Shaping a minibinder against a protein tyrosine phosphatase

A phenylalanine on a β-strand marks this site on a protein tyrosine phosphatase from the PVC group of bacteria. Two more phenylalanines lie nearby on helices, and charged residues border the patch. The binder, an 86-residue helical miniprotein, met this surface mainly with its first and fourth helices. All structures and outcomes here were computed, with effects on binding inferred from predicted complexes rather than measured.

Target sequence: MPKKRILFLCTGNVCRSPMAEYLLRDRLGRDSGWDVESAGLSTCNGMPASGAAIIALRELNIDMKAHLSRPVSRELVDSASLIVVMTASHLTQLRAMYPLVVEKSFLLKSFTPNGRGGDVEDPIGASVEVYCGIRDEIEEALPELISFVKSLESE

Starting binder: HESPEEKKKRVKKFRKKFTKYAKKRIGKASPEDAKEMRKALKIFKDGEGKDPNEAIEKLRDFRKNFPEGNVKFFIEVIILAIFLMQ

Backbone model:
Amino acid sequence: MPKKRILFLCTGNVCRSPMAEYLLRDRLGRDSGWDVESAGLSTCNGMPASGAAIIALRELNIDMKAHLSRPVSRELVDSASLIVVMTASHLTQLRAMYPLVVEKSFLLKSFTPNGRGGDVEDPIGASVEVYCGIRDEIEEALPELISFVKSLESE
Amino acid sequence: HESPEEKKKRVKKFRKKFTKYAKKRIGKASPEDAKEMRKALKIFKDGEGKDPNEAIEKLRDFRKNFPEGNVKFFIEVIILAIFLMQ
């Protein structure tokens, strides 16, 4: 069976979605049954992750310097088993662009322990401290997200 | 190329794993939500060995009662699991 794929989306694919990608990939490990990817709803190819995002993940010994932004495409959304977005607005935009992904697209913070949802705010232009807060918000959702994706693995 | 026997084994193992996850999530929910989530899980379990579209239709209909919140999210998680078993 081919590996299943998680696709994280945000607007620019230089802050939130690549932090989620690198955090989850690190937590899942190399031999998981999942490929972890990210893309942007409104971005260009080839932009590096923001310096503040790189610093925020380096505190956890995760190196994201190799990350380069890319726009979402039909190929990426079709190949994804699960799509996870950062805001309710992202979810609305994604589903308008690709109506067939409705039942495989989810808001990241729906995976938080209390299940309330909410948005991961855009940290653009903010301090490293704000980026670390965003990293921590993403991390809060990861235990439940990992539990869910592991429940979907074939042997 | 997966044989029918291999698919049946894979789907059975998948359903067991997912049911364990689903029960764990129900255990974390409020009593009110857990009651409704157990109904959604029953729809999933009753669909074993049947046309997956029947369970999906029942889950979509049940979802209409929950415009937002934890029960809606749980129902959507089950629907995705059914799609990925195929």
């Amino acid at each position: 069976m081919p590996k299943k794929r998680i696709l994280f989306l945000c607007t620019g694919n230089v802050c939130r979605s690549p932090m989620a990608e690198y955090l989850l990939r690190d937590r899942l490990g190399r031999d998981s049954g999942w490929d972890v990817e990210s893309a942007g709803l409104s971005t260009c190819n080839g932009m590096p992750a923001s310096g503040a995002a790189i610093i925020a993940l380096r505190e956890l010994n995760i190196d994201m310097k190799a990350h380069l932004s890319r726009p979402v495409s039909r190929e990426l959304v079709d190949s994804a088993s699960l799509i996870v977005v950062m805001t309710a607005s992202h979810l609305t935009q994604l589903r308008a662009m690709y109506p067939l992904v409705v039942e495989k697209s989810f808001l990241l913070k729906s995976f938080t322990p209390n299940g309330r949802g909410g948005d991961v705010e855009d940290p653009i232009g903010a301090s490293v401290e704000v980026y670390c807060g965003i990293r921590d918000e993403i991390e809060e959702a990861l235990p439940e997200l990992i539990s869910f994706v592991k429940s979907l693995e074939s042997e | 190329h997966e044989s029918p026997e291999e698919k049946k084994k894979r789907v059975k193992k998948f359903r067991k794993k997912f049911t364990k996850y689903a029960k764990k999530r129900i255990g974390k929910a409020s009593p009110e939500d857990a009651k409704e989530m157990r109904k959604a899980l029953k729809i999933f379990k009753d669909g074993e060995g049947k046309d997956p579209n029947e369970a999906i239709e029942k889950l979509r209909d049940f979802r209409k009662n929950f415009p937002e919140g934890n029960v809606k999210f749980f129902i959507e998680v089950i629907i995705l699991a059914i799609f990925l078993m195929q």

In the starting model, binder helix 4 lay across that strand residue, F106, and reached the target's F111 and F148. Helix 1 ran alongside the target's last helix, from E144 to L152, while R60 and R63 of binder helix 3 formed salt bridges with target E103. Each trial made one or more swaps in the parent, the best design up to that point, and was ranked against it.

The first trial, E76→N in helix 4, ranked better. The glutamate had rested against target F106, and the asparagine kept that contact while also meeting target E103, although binder F83 lost touch with E103. Removing a negative charge beside an acidic target residue probably helped. N76 was carried forward.

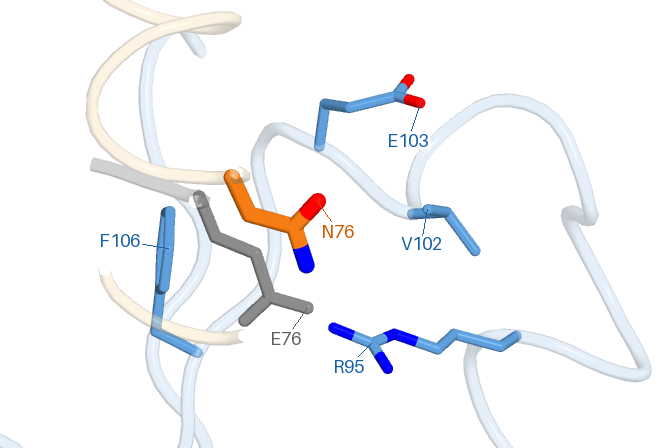
E76→N near target R95, V102, E103 and F106, with the old side chain gray, the new one orange and target residues blue. Each close-up shows one of several predicted models, with close polar atoms joined by dashes; the text goes by what most predictions agree on, which may be fewer bonds.

F73→Y, also in helix 4, ranked worse. The phenylalanine had nestled among target F106, S110 and F111, whereas the tyrosine touched only S110. Binder R25 also lost its hydrogen bond to the target's S110 backbone and its salt bridge to E144. The added hydroxyl seems to have been hard to accommodate against the aromatic patch, and F73 stayed.

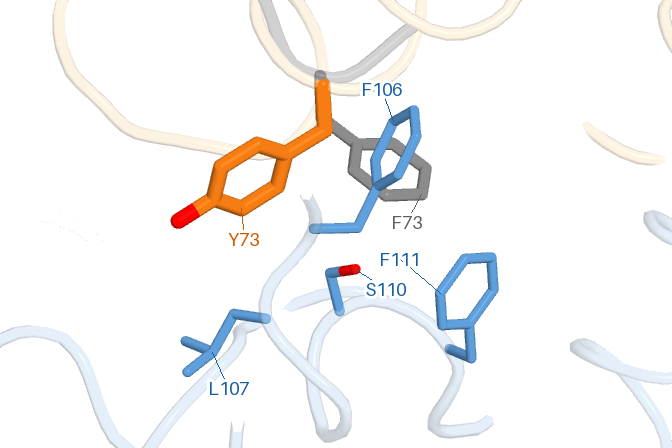
F73→Y beside target F106, L107, S110 and F111.

One helical turn along, V77→N left the ranking about where it was. The valine had touched target F106 and F148, and the asparagine kept only F148. Binder F73 traded the target's F106 and F111 for G115 and R116, while binder F18 gained F148. These gains and losses may have offset each other. The parent kept its valine.

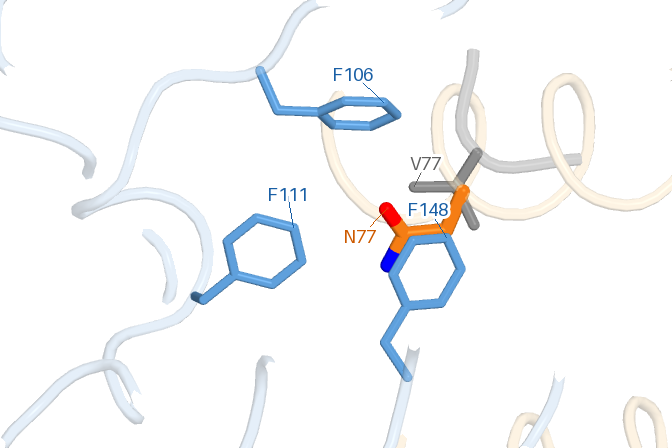
V77→N among target F106, F111 and F148.

In helix 1, K17→L gave a design that ranked worse. The lysine had lain against target S151 and hydrogen-bonded to the backbone of E153 and E155, but the leucine merely grazed S151 and E153. Leucine has neither a side-chain donor nor a charge to offer this acidic tail, which likely explains the drop. The swap was discarded.

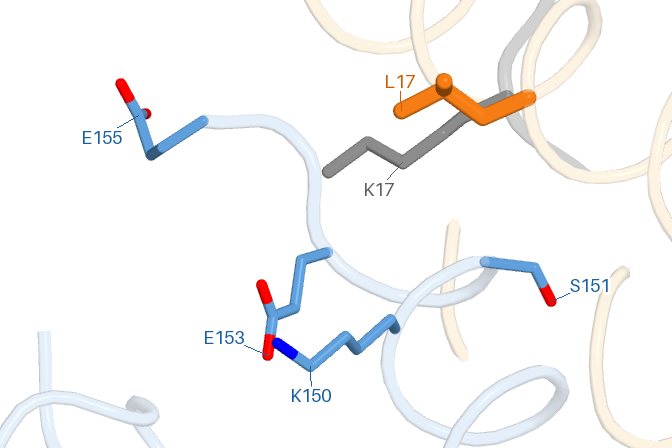
K17→L near target K150, S151, E153 and E155.

The next trial reversed a charge in helix 4 with K72→E, and it ranked better. The lysine had made no lasting contact with the target, while the glutamate formed a salt bridge with target R95. A complementary charge at the edge of the site is the natural explanation. E72 joined N76 in the parent.

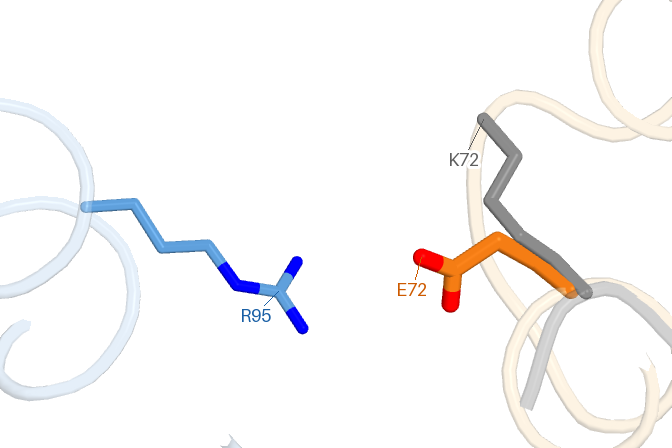
K72→E with target R95.

The helix 1 pair R10→Y/K17→Y ranked worse. Y10 kept the arginine's contact with target S154 and added M1. Y17 leaned on target E155 and hydrogen-bonded to its backbone, but gave up the lysine's contact with S151 and its bond to the E153 backbone. The two swaps cannot be separated, though both removed positive charge near the acidic tail, as the leucine at 17 had. Neither was kept.

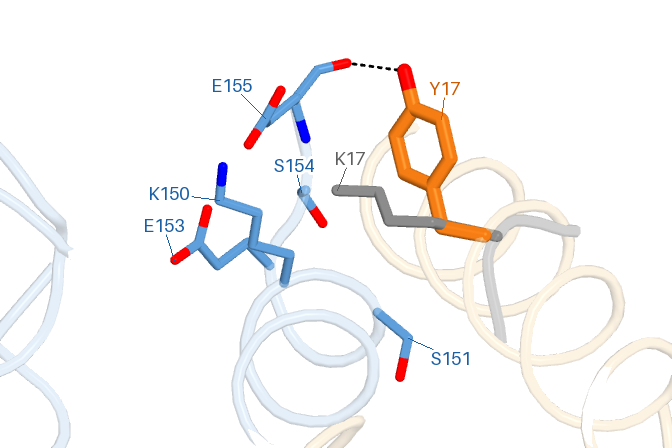
K17→Y beside target K150, S151, E153, S154 and E155.

S30→P, in a binder loop, made no real difference to the ranking. Neither residue made a persistent contact with the target, and the loop apparently tolerated the stiffer proline. The parent was unchanged.

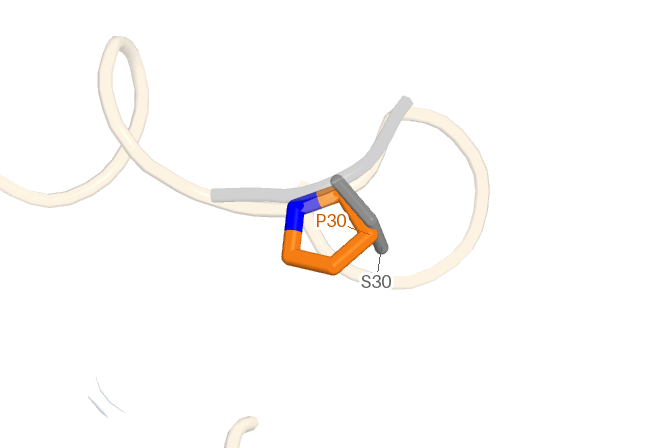
S30→P, with no target residue close enough to be drawn.

With Y21→F/V77→M, one swap in each main helix, the design ranked better. F21 gave up the tyrosine's hydrogen bond to target E144 but still lay against E144, S147, F148 and S151. M77 retained the valine's contacts with target F106 and F148 and extended to F111. Binder F14 also picked up target E153, and binder F18 picked up F148. Fuller nonpolar packing around the target's rings is a plausible reason, but neither swap was tested alone. Both passed into the parent.

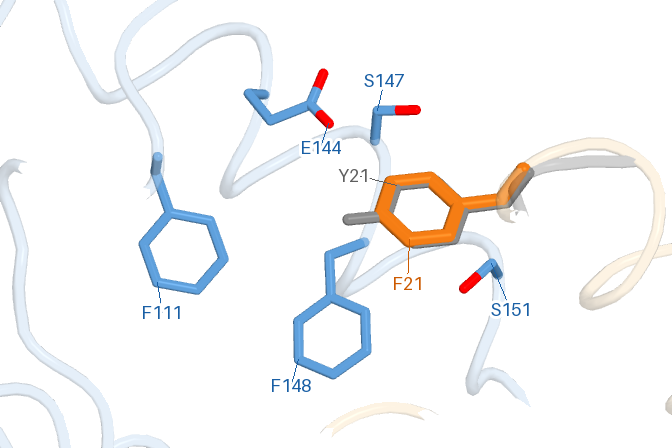
Y21→F with target F111, E144, S147, F148 and S151.

L80→P ranked far worse. The leucine had sat at the heart of the interface, against target K104, F106 and F148, and the proline reached only target L82. Binder F14, F18 and R25 lost contacts as well. Proline lacks leucine's reach and cannot donate a backbone hydrogen bond, so it probably both emptied this spot and distorted helix 4. L80 remained.

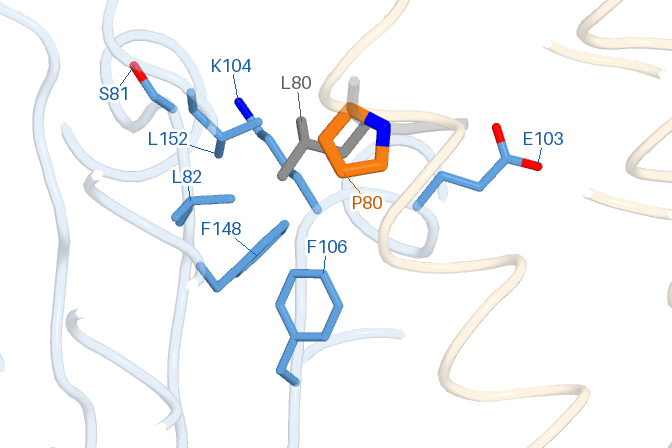
L80→P surrounded by target S81, L82, E103, K104, F106, F148 and L152.

After R25→M in helix 1, the ranking held about level. The arginine's salt bridge to target E144 and hydrogen bond to the S110 backbone gave way to a glancing touch on E144, and binder F18 lost target F148. The contacts do not explain why this cost so little. The swap was not adopted.

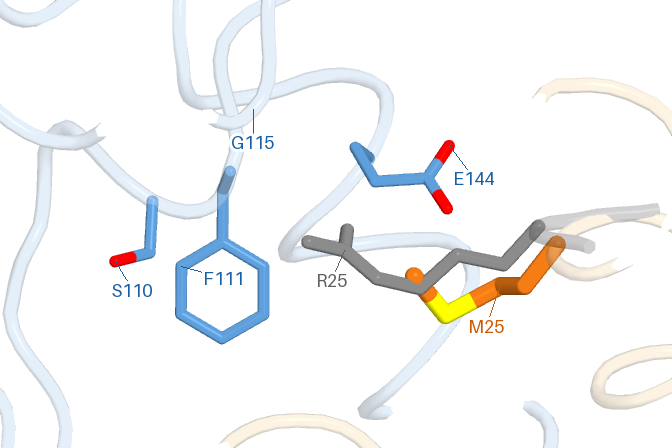
R25→M near target S110, F111, G115 and E144.

The combination R25→M/A81→Y ranked worse. M25 again only brushed target E144. In helix 4, the alanine had scarcely reached target L152, and the tyrosine pressed against it. Binder F14 shifted from L152 to the target's S154 and E155, binder K17 moved its backbone bond from E153 to K150, and binder F18 again lost F148. Since R25→M alone was neutral, the tyrosine was the likely cause, perhaps by crowding F14 off L152. The parent stood.

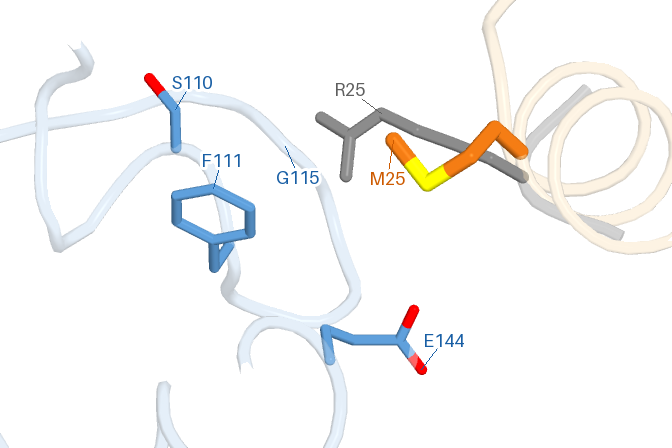
R25→M, one of the two swaps, with target S110, F111, G115 and E144.

K28→L/I79→M ranked about the same as the parent. Position 28 exchanged a salt bridge with target E144 for a nonpolar contact with target P113. In helix 4, M79 touched target E103 as the isoleucine had, and binder F83 regained E103. These may have been even trades, and neither was carried forward.

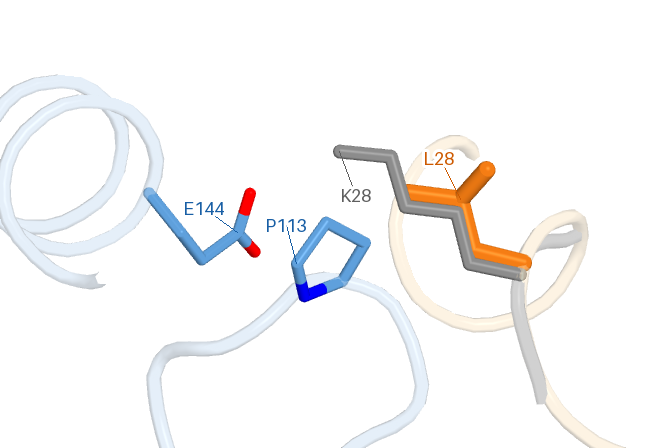
K28→L with target P113 and E144.

Little changed in the ranking with M77→Q. The glutamine still met target F106 and F148 but lost F111, and binder L84 lost target K4. Together with the earlier asparagine, this suggests that position 77 tolerates an uncharged polar side chain, and that reaching F111 from here was not essential. M77 was retained.

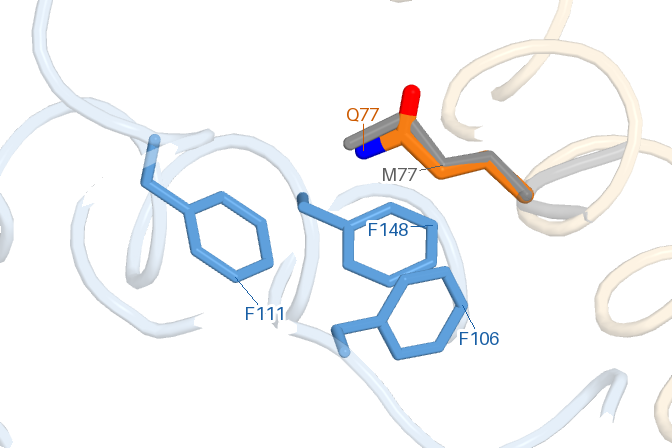
M77→Q among target F106, F111 and F148.

N76→Y also ranked level with the parent. The tyrosine added target V102 to the asparagine's contacts with E103 and F106. However, the salt bridges from binder R63 to target E103 and from binder E72 to target R95 disappeared, as did binder M77's contact with F106. The ring's extra surface may have just made up for those losses. N76 stayed.

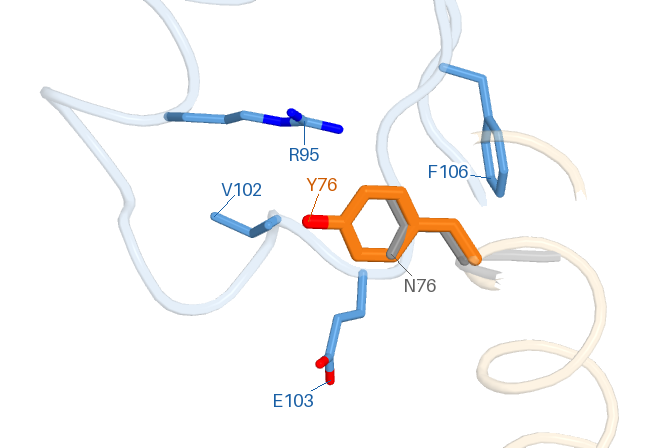
N76→Y beside target R95, V102, E103 and F106.

N70→G, in helix 4, left the ranking essentially unmoved. The asparagine had only skimmed target G115 and the glycine made no stable contact, so there was probably little to lose. The swap was not kept.

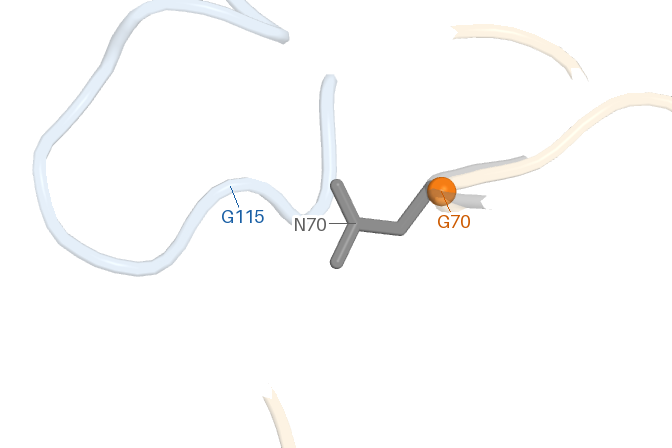
N70→G near target G115.

The best design overall carried Y21→F/K72→E/E76→N/V77→M. It ranked far better than the start, and its interface was predicted with confidence.

Final binder: HESPEEKKKRVKKFRKKFTKFAKKRIGKASPEDAKEMRKALKIFKDGEGKDPNEAIEKLRDFRKNFPEGNVEFFINMIILAIFLMQ

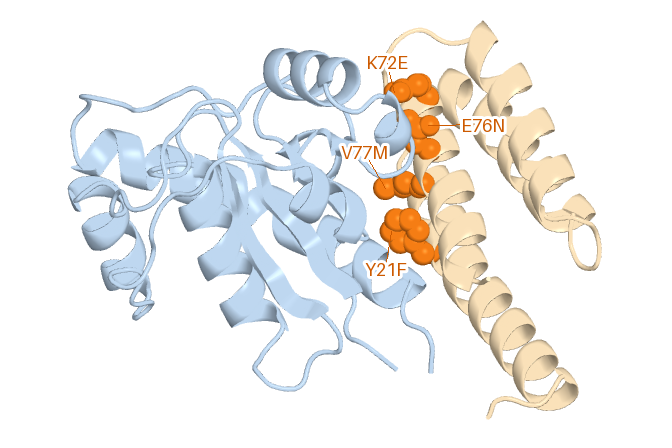
The final complex, with the target pale blue, the binder pale orange and side chains that differ from the start as orange spheres.

For this target, the predictions favor a largely nonpolar face over its F106, F111, F148 and L152. The binder supplied it with L80 and F73, supported by F14, F18, F21, M77 and L84. The models favor leucine at 80 and phenylalanine at 73, while position 77 is more forgiving. Around the rim, they favor an acid at binder position 72 facing target R95, an uncharged residue at 76 beside target E103, and a lysine at 17 bonding to the backbone of the target's acidic tail. Binder R60 and R63 paired with target E103 in the final model but were never swapped, and the salt bridges from binder 25 and 28 to target E144 each appeared replaceable. The changes to avoid, by these predictions, are proline at 80, tyrosine at 73, loss of the lysine at 17 and, probably, a bulky ring at 81.